# Nanobody mutations against a Sphingomonas DUF6894 family protein

Target, a DUF6894 family protein from Sphingomonas: MQRYFVNLTEHGLRITDDDGFLASGLEAARQMAVAGAREMMAADIVNGKLCLSTLIEILDENRIVLDRARFKDLIHVSGG

Starting nanobody, numbered sequentially: QVQLVESGGGLVQAGGSLRLSCAASGNISSNDKVGWYRQTPGSQRELVATIVGFRSSDAGNTNYVDSVKGRFTISGDNAKNTVYLQMSSLKPEDTAVYYCNLYRLEFAQRSIGNYWGQGTQVTVSS

Predicted structure:
Amino acid sequence: MQRYFVNLTEHGLRITDDDGFLASGLEAARQMAVAGAREMMAADIVNGKLCLSTLIEILDENRIVLDRARFKDLIHVSGG
Amino acid sequence: QVQLVESGGGLVQAGGSLRLSCAASGNISSNDKVGWYRQTPGSQRELVATIVGFRSSDAGNTNYVDSVKGRFTISGDNAKNTVYLQMSSLKPEDTAVYYCNLYRLEFAQRSIGNYWGQGTQVTVSS
Repeated sequence: MQRYFVNLTEHGLRITDDDGFLASGLEAARQMAVAGAREMMAADIVNGKLCLSTLIEILDENRIVLDRARFKDLIHVSGG
Repeated sequence: QVQLVESGGGLVQAGGSLRLSCAASGNISSNDKVGWYRQTPGSQRELVATIVGFRSSDAGNTNYVDSVKGRFTISGDNAKNTVYLQMSSLKPEDTAVYYCNLYRLEFAQRSIGNYWGQGTQVTVSS
């Protein structure tokens, strides 16, 4: 188990993870981060909004970015 | 805000069993990471077991520290908003205060939640 942090940036506003969480590896941490991002998008859609440029980052215990993704890369948008 | 209340601790002889419960004040989401930690005086709080993604038809993803594998089982009951730690073959070194933790990405509220209970004492006599 290693410690990971998840940070989110929306329109330049940053939400930082001060405490982090323990996970078995980067893939487990990524699954948690992606699920959180998709839940945020779902809640925003209920309120008639969606920001596809929002950035989510996963950091290791030394605060080194291990992975990053834009919300647009976490969903499939069609019909547009 | 989520409140967590642990129960089920107590005094037990070595080789015995206990079941700890962690009741949450609201729904536990399938993306919540719920864990049991333990702490002895003078030491840092250490991880025991975690569970993510449990539902009525899904036992979820579990992880254990090596010292408890095969002896402890973490599980959840989504309908009761409760996570359990079944402890078997207890040893004196399992003596500690056991804490429940819930970690939640609350990005819909532009926040991150990290919630702890007050702890329950487990004492294993030789």

All structures and binding effects reported here were computed, not measured.

## 1. S29Y

The first design introduced S29Y in CDR1, where the serine only grazed target E39. Predicted binding was weaker than that of the baseline, the starting nanobody. No reliable pose emerged, and the much larger ring may have been difficult to accommodate at this edge of the interface.

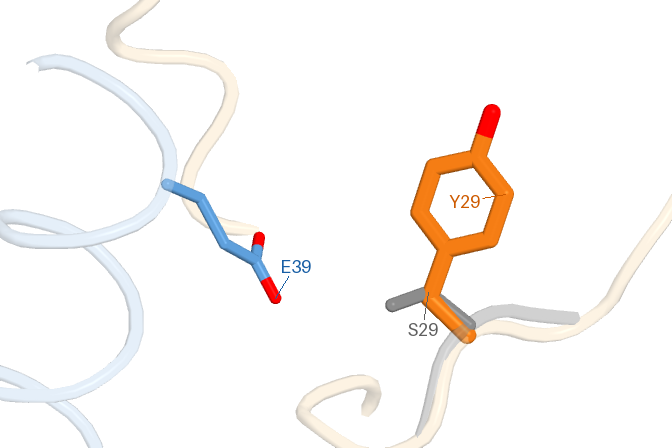
S29Y near target E39, with the old side chain in gray, the new one in orange and target residues in blue. The close-ups each come from a single predicted structure, whose polar contacts are dashed; the discussion ignores those that don't recur across predictions.

## 2. N114M

N114M replaced a CDR3 asparagine that lay against target D19 and hydrogen-bonded to it. The mutant was predicted to perform far worse than the baseline. It could not be placed with confidence, probably because methionine offers no hydrogen-bond donor to the acidic loop residue.

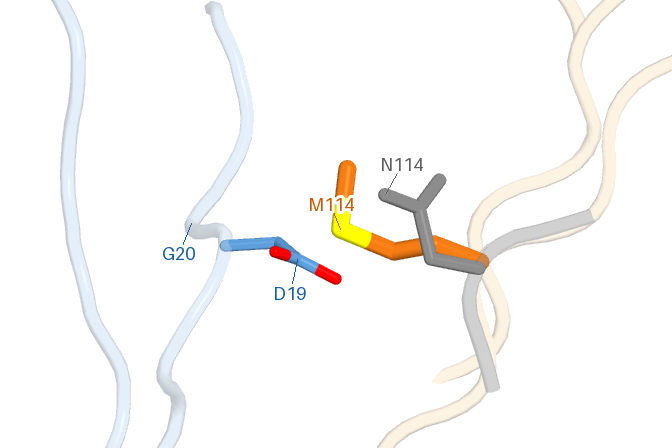
N114M overlaid on the baseline pose, with target D19 and G20.

## 3. K33M

K33M altered a CDR1 lysine that contacted target L22 and M32 and hydrogen-bonded to the L22 backbone. Of the two, the variant was the better predicted binder, and it became the baseline. Methionine gave up the hydrogen bond but kept both packing contacts and added target F21. An uncharged, flexible chain likely suited this hydrophobic patch better, avoiding the cost of partly burying a charge.

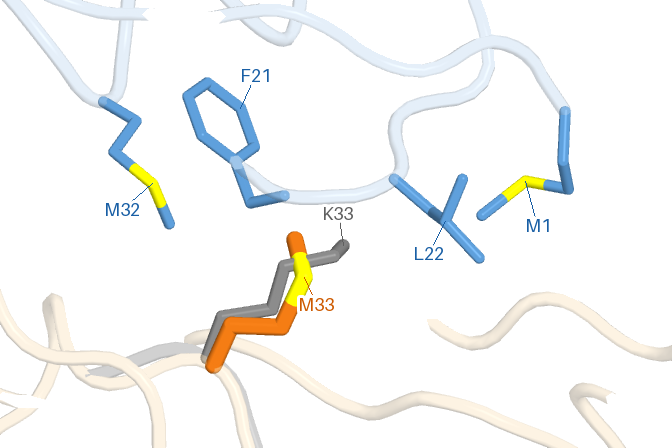
K33M with target M1, F21, L22 and M32.

## 4. V52P

V52P changed a CDR2 valine that had no persistent contact with the target. Modelled binding was stronger than that of the baseline, so the mutation was carried forward alongside K33M. Proline made no persistent contact either, although binder N63 gained target S24 and binder M33 lost target L22. These shifts did not clearly explain the gain; proline may have held CDR2 in a favorable conformation.

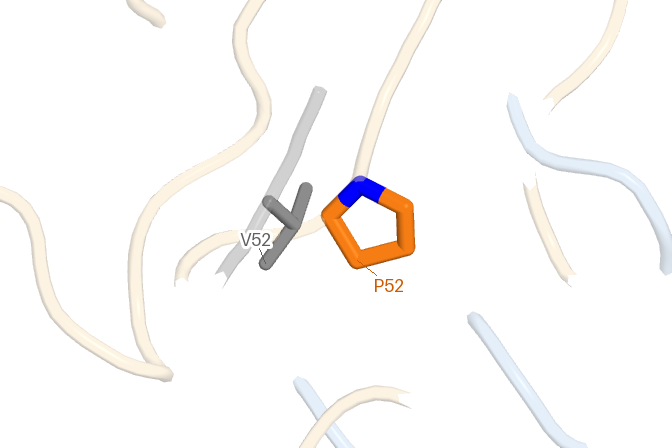
V52P, with no target residue near enough to be drawn.

## 5. R110N

R110N replaced a CDR3 arginine that formed salt bridges with target E10 and D44 and rested against I15 and M40. The asparagine form performed far worse than the baseline in the predictions and yielded no dependable pose. A short, neutral side chain presumably could neither pair with the two acids nor cover the hydrophobic residues.

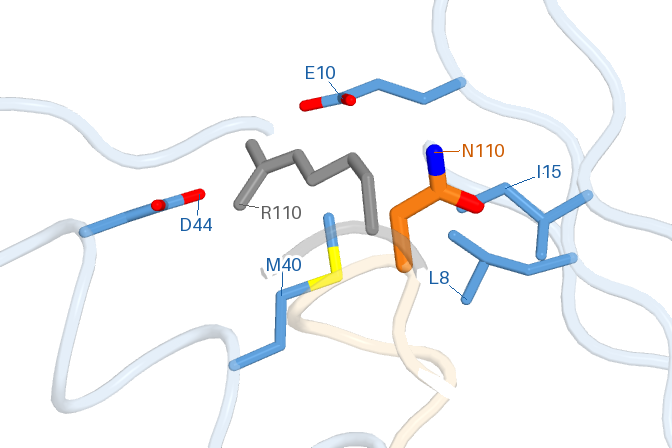
R110N overlaid on the baseline pose, with target L8, E10, I15, M40 and D44.

## 6. R110E

R110E reversed the charge of the same arginine, the partner of target E10 and D44. Between baseline and variant, the baseline was by far the better predicted binder. The complex could not be modelled confidently. Glutamate may have been repelled by the acids, although the neutral asparagine result suggested that losing arginine was damaging enough.

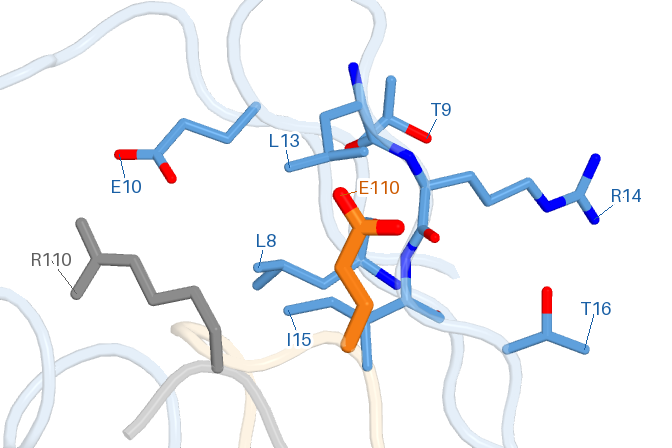
R110E overlaid on the baseline pose, with nearby target residues including L8, E10 and I15.

## 7. R110P

R110P put proline in place of the arginine spanning target E10, I15, M40 and D44. Computed binding was much weaker than that of the baseline, again without a reliable pose. Proline may also have distorted the loop, but all three replacements pointed to a need for arginine's positive charge and reach.

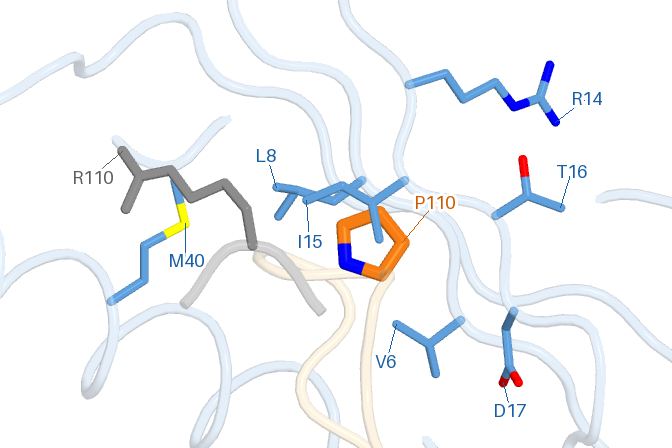
R110P overlaid on the baseline pose, with nearby target residues including L8, I15, D17 and M40.

## 8. Y103A

Y103A truncated a CDR3 tyrosine that hydrogen-bonded to target D17 and packed against D17, G20, F21 and M32. This form was predicted to fare far worse than the baseline. Its placement was uncertain, consistent with removal of both the hydrogen bond and a broad packing surface.

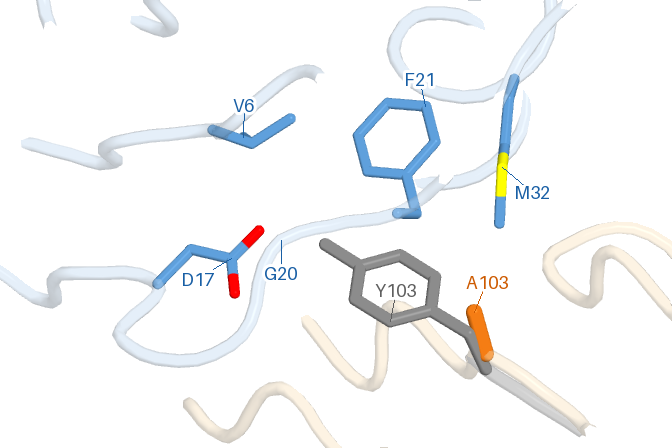
Y103A with target V6, D17, G20, F21 and M32.

## 9. Y103S

Y103S kept a hydroxyl but removed the ring that lay against target G20, F21 and M32. Of the pair, the baseline was the better predicted binder by a wide margin. The variant had no well-defined pose. Serine was probably too short to reach target D17 or fill the ring's space.

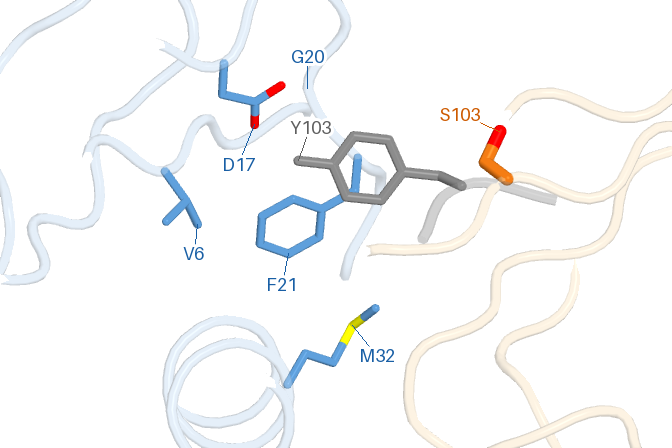
Y103S with target V6, D17, G20, F21 and M32.

## 10. Y103W

Y103W substituted a larger aromatic group for the tyrosine bonded to target D17. Predicted binding was much weaker than that of the baseline, and no convincing pose was found. With the alanine and serine results, this suggested that the site required tyrosine's particular shape and terminal hydroxyl, rather than aromatic bulk alone.

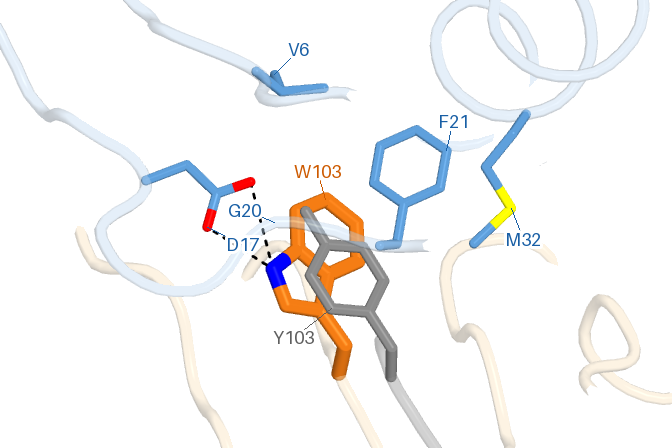
Y103W with target V6, D17, G20, F21 and M32.

## 11. T50L

T50L enlarged a CDR2 threonine that lightly brushed target M1 and L22. The leucine form was predicted to perform on a par with the baseline and was not retained. Leucine packed against both residues, but binder L47 lost target M1 and binder N63 lost target S24. The new hydrophobic contacts appeared to be offset by those lost nearby.

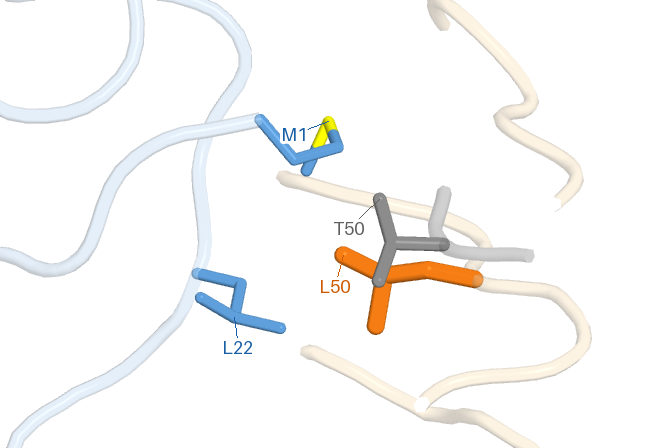
T50L with target M1 and L22.

## 12. A108G

A108G removed the methyl group of a CDR3 alanine in marginal contact with target helix residues E39, M40 and A43. The baseline was much the better predicted binder of the two. Glycine formed a backbone hydrogen bond to target E39, but binder M33 no longer packed on target F21, nor binder Y103 on target D17. Added flexibility may have unsettled CDR3, outweighing the new bond.

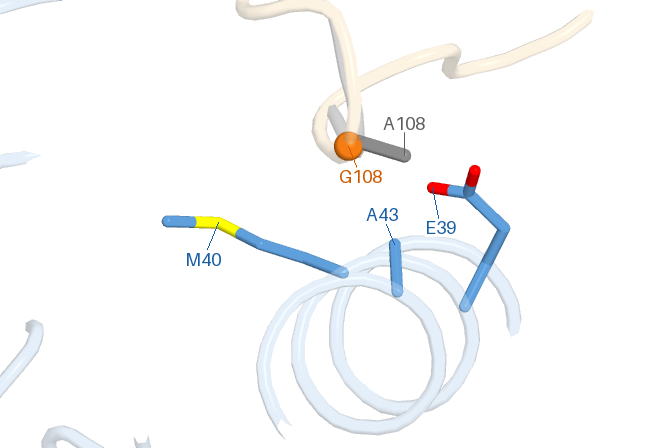
A108G with target E39, M40 and A43.

## 13. I112L

I112L exchanged a CDR3 isoleucine, which rested on target D17, for its isomer. Modelled binding was weaker than that of the baseline. Leucine kept that contact, but binder N114 lost its packing against target D19. Isoleucine's branching near the backbone may have helped hold this stretch against the target loop.

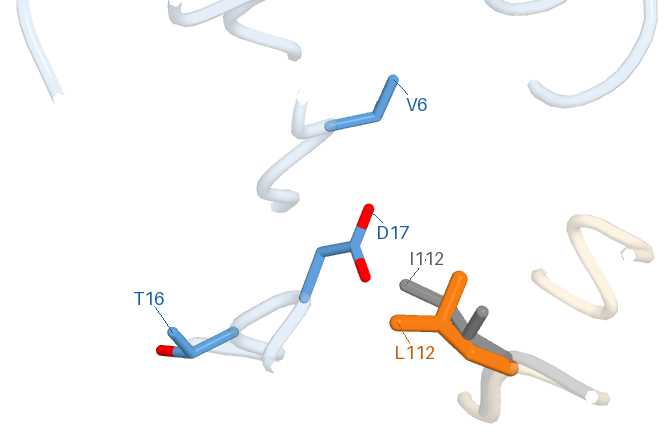
I112L with target V6, T16 and D17.

## 14. I112S

I112S placed a small polar residue at the same contact with target D17. In the predictions, this form performed far worse than the baseline and lacked a reliable pose. Since leucine had cost less, nonpolar bulk seemed the main requirement here, despite the acidic neighbor, with shape a secondary one.

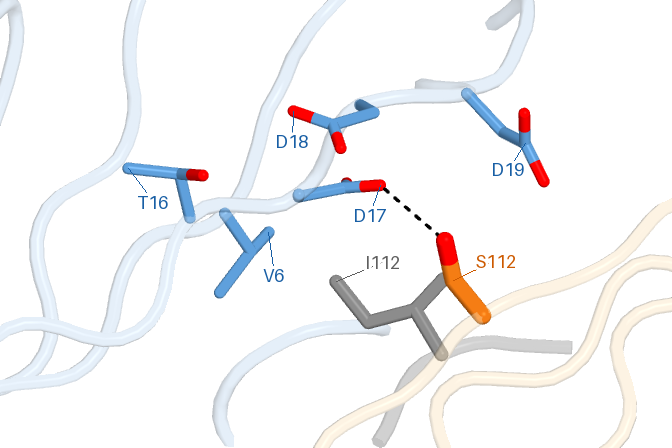
I112S with target V6, T16, D17, D18 and D19.

## 15. D32G

D32G removed a CDR1 aspartate side chain that made only slight contact with target M32. The comparison strongly favored the baseline as the better predicted binder. The slight contact persisted, but binder N31, M33 and N63 lost packing against target A35, F21 and S24, respectively. The aspartate may have supported the CDR1 conformation that positioned its neighbors.

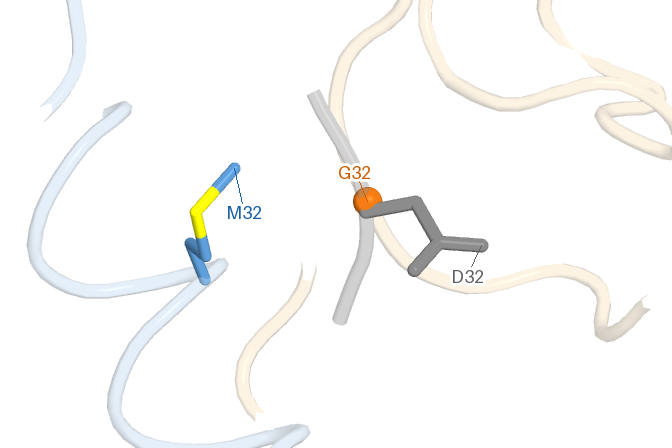
Binder mutation D32G with target M32.

## 16. D32Y

D32Y put an aromatic ring in place of that aspartate at the fringe of target M32. Computed binding was weaker than that of the baseline. Tyrosine also only skimmed target M32. Binder T50 gained target M1, but binder N31 lost its hydrogen bond to target E39 and binder M33 lost target F21. Both substitutions thus disturbed the flanking residues, supporting a structural role for the aspartate.

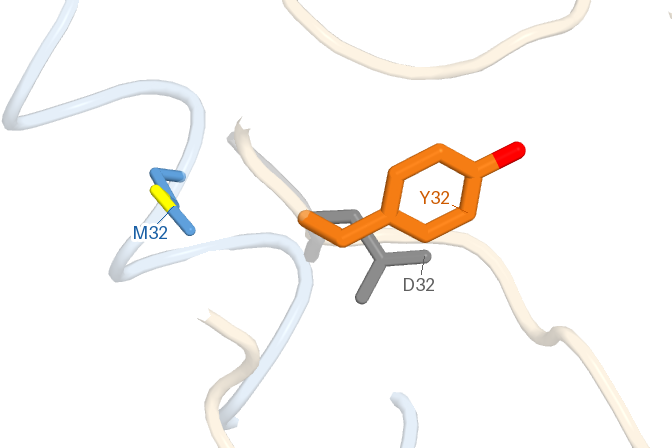
Binder mutation D32Y with target M32.

## Best design and target preferences

The best design combined K33M and V52P: QVQLVESGGGLVQAGGSLRLSCAASGNISSNDMVGWYRQTPGSQRELVATIPGFRSSDAGNTNYVDSVKGRFTISGDNAKNTVYLQMSSLKPEDTAVYYCNLYRLEFAQRSIGNYWGQGTQVTVSS

It was predicted to bind far better than the starting nanobody, although confidence in its modelled interface was moderate.

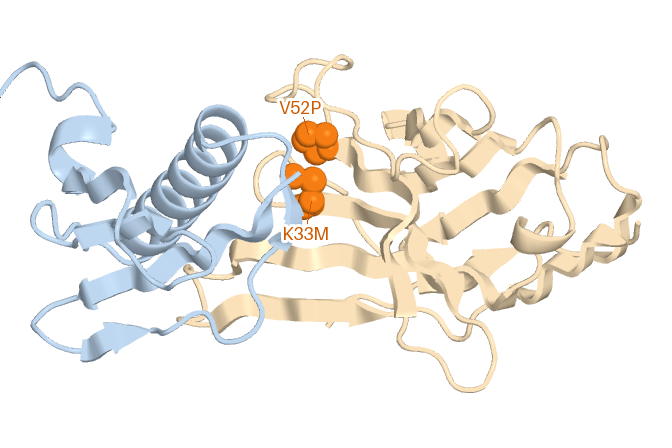
The final complex, with the target in pale blue, the binder in pale orange and the mutated side chains as orange spheres.

The predictions favored a CDR3 matched to the target's acidic residues: arginine at 110 for E10 and D44, tyrosine at 103 for D17 and the adjacent hydrophobic surface, asparagine at 114 for D19, and isoleucine at 112 against D17. Binder L105 and F107 covered nonpolar surface around target V6 and G36, with F107 extending to L8, M40 and I56, but neither was varied. Also unvaried were binder N31, bonded to target E39, and framework L47 and N63 beside target M1.

Outside CDR3, the predictions favored hydrophobic methionine over lysine at 33, facing target F21 and M32, and proline at 52, which probably acted indirectly. They argued against replacing the CDR3 anchors, introducing glycine at 32 or 108, or adding tyrosine at 29 or 32. A new contact, as at 50 or 108, brought no predicted benefit when existing ones were lost with it.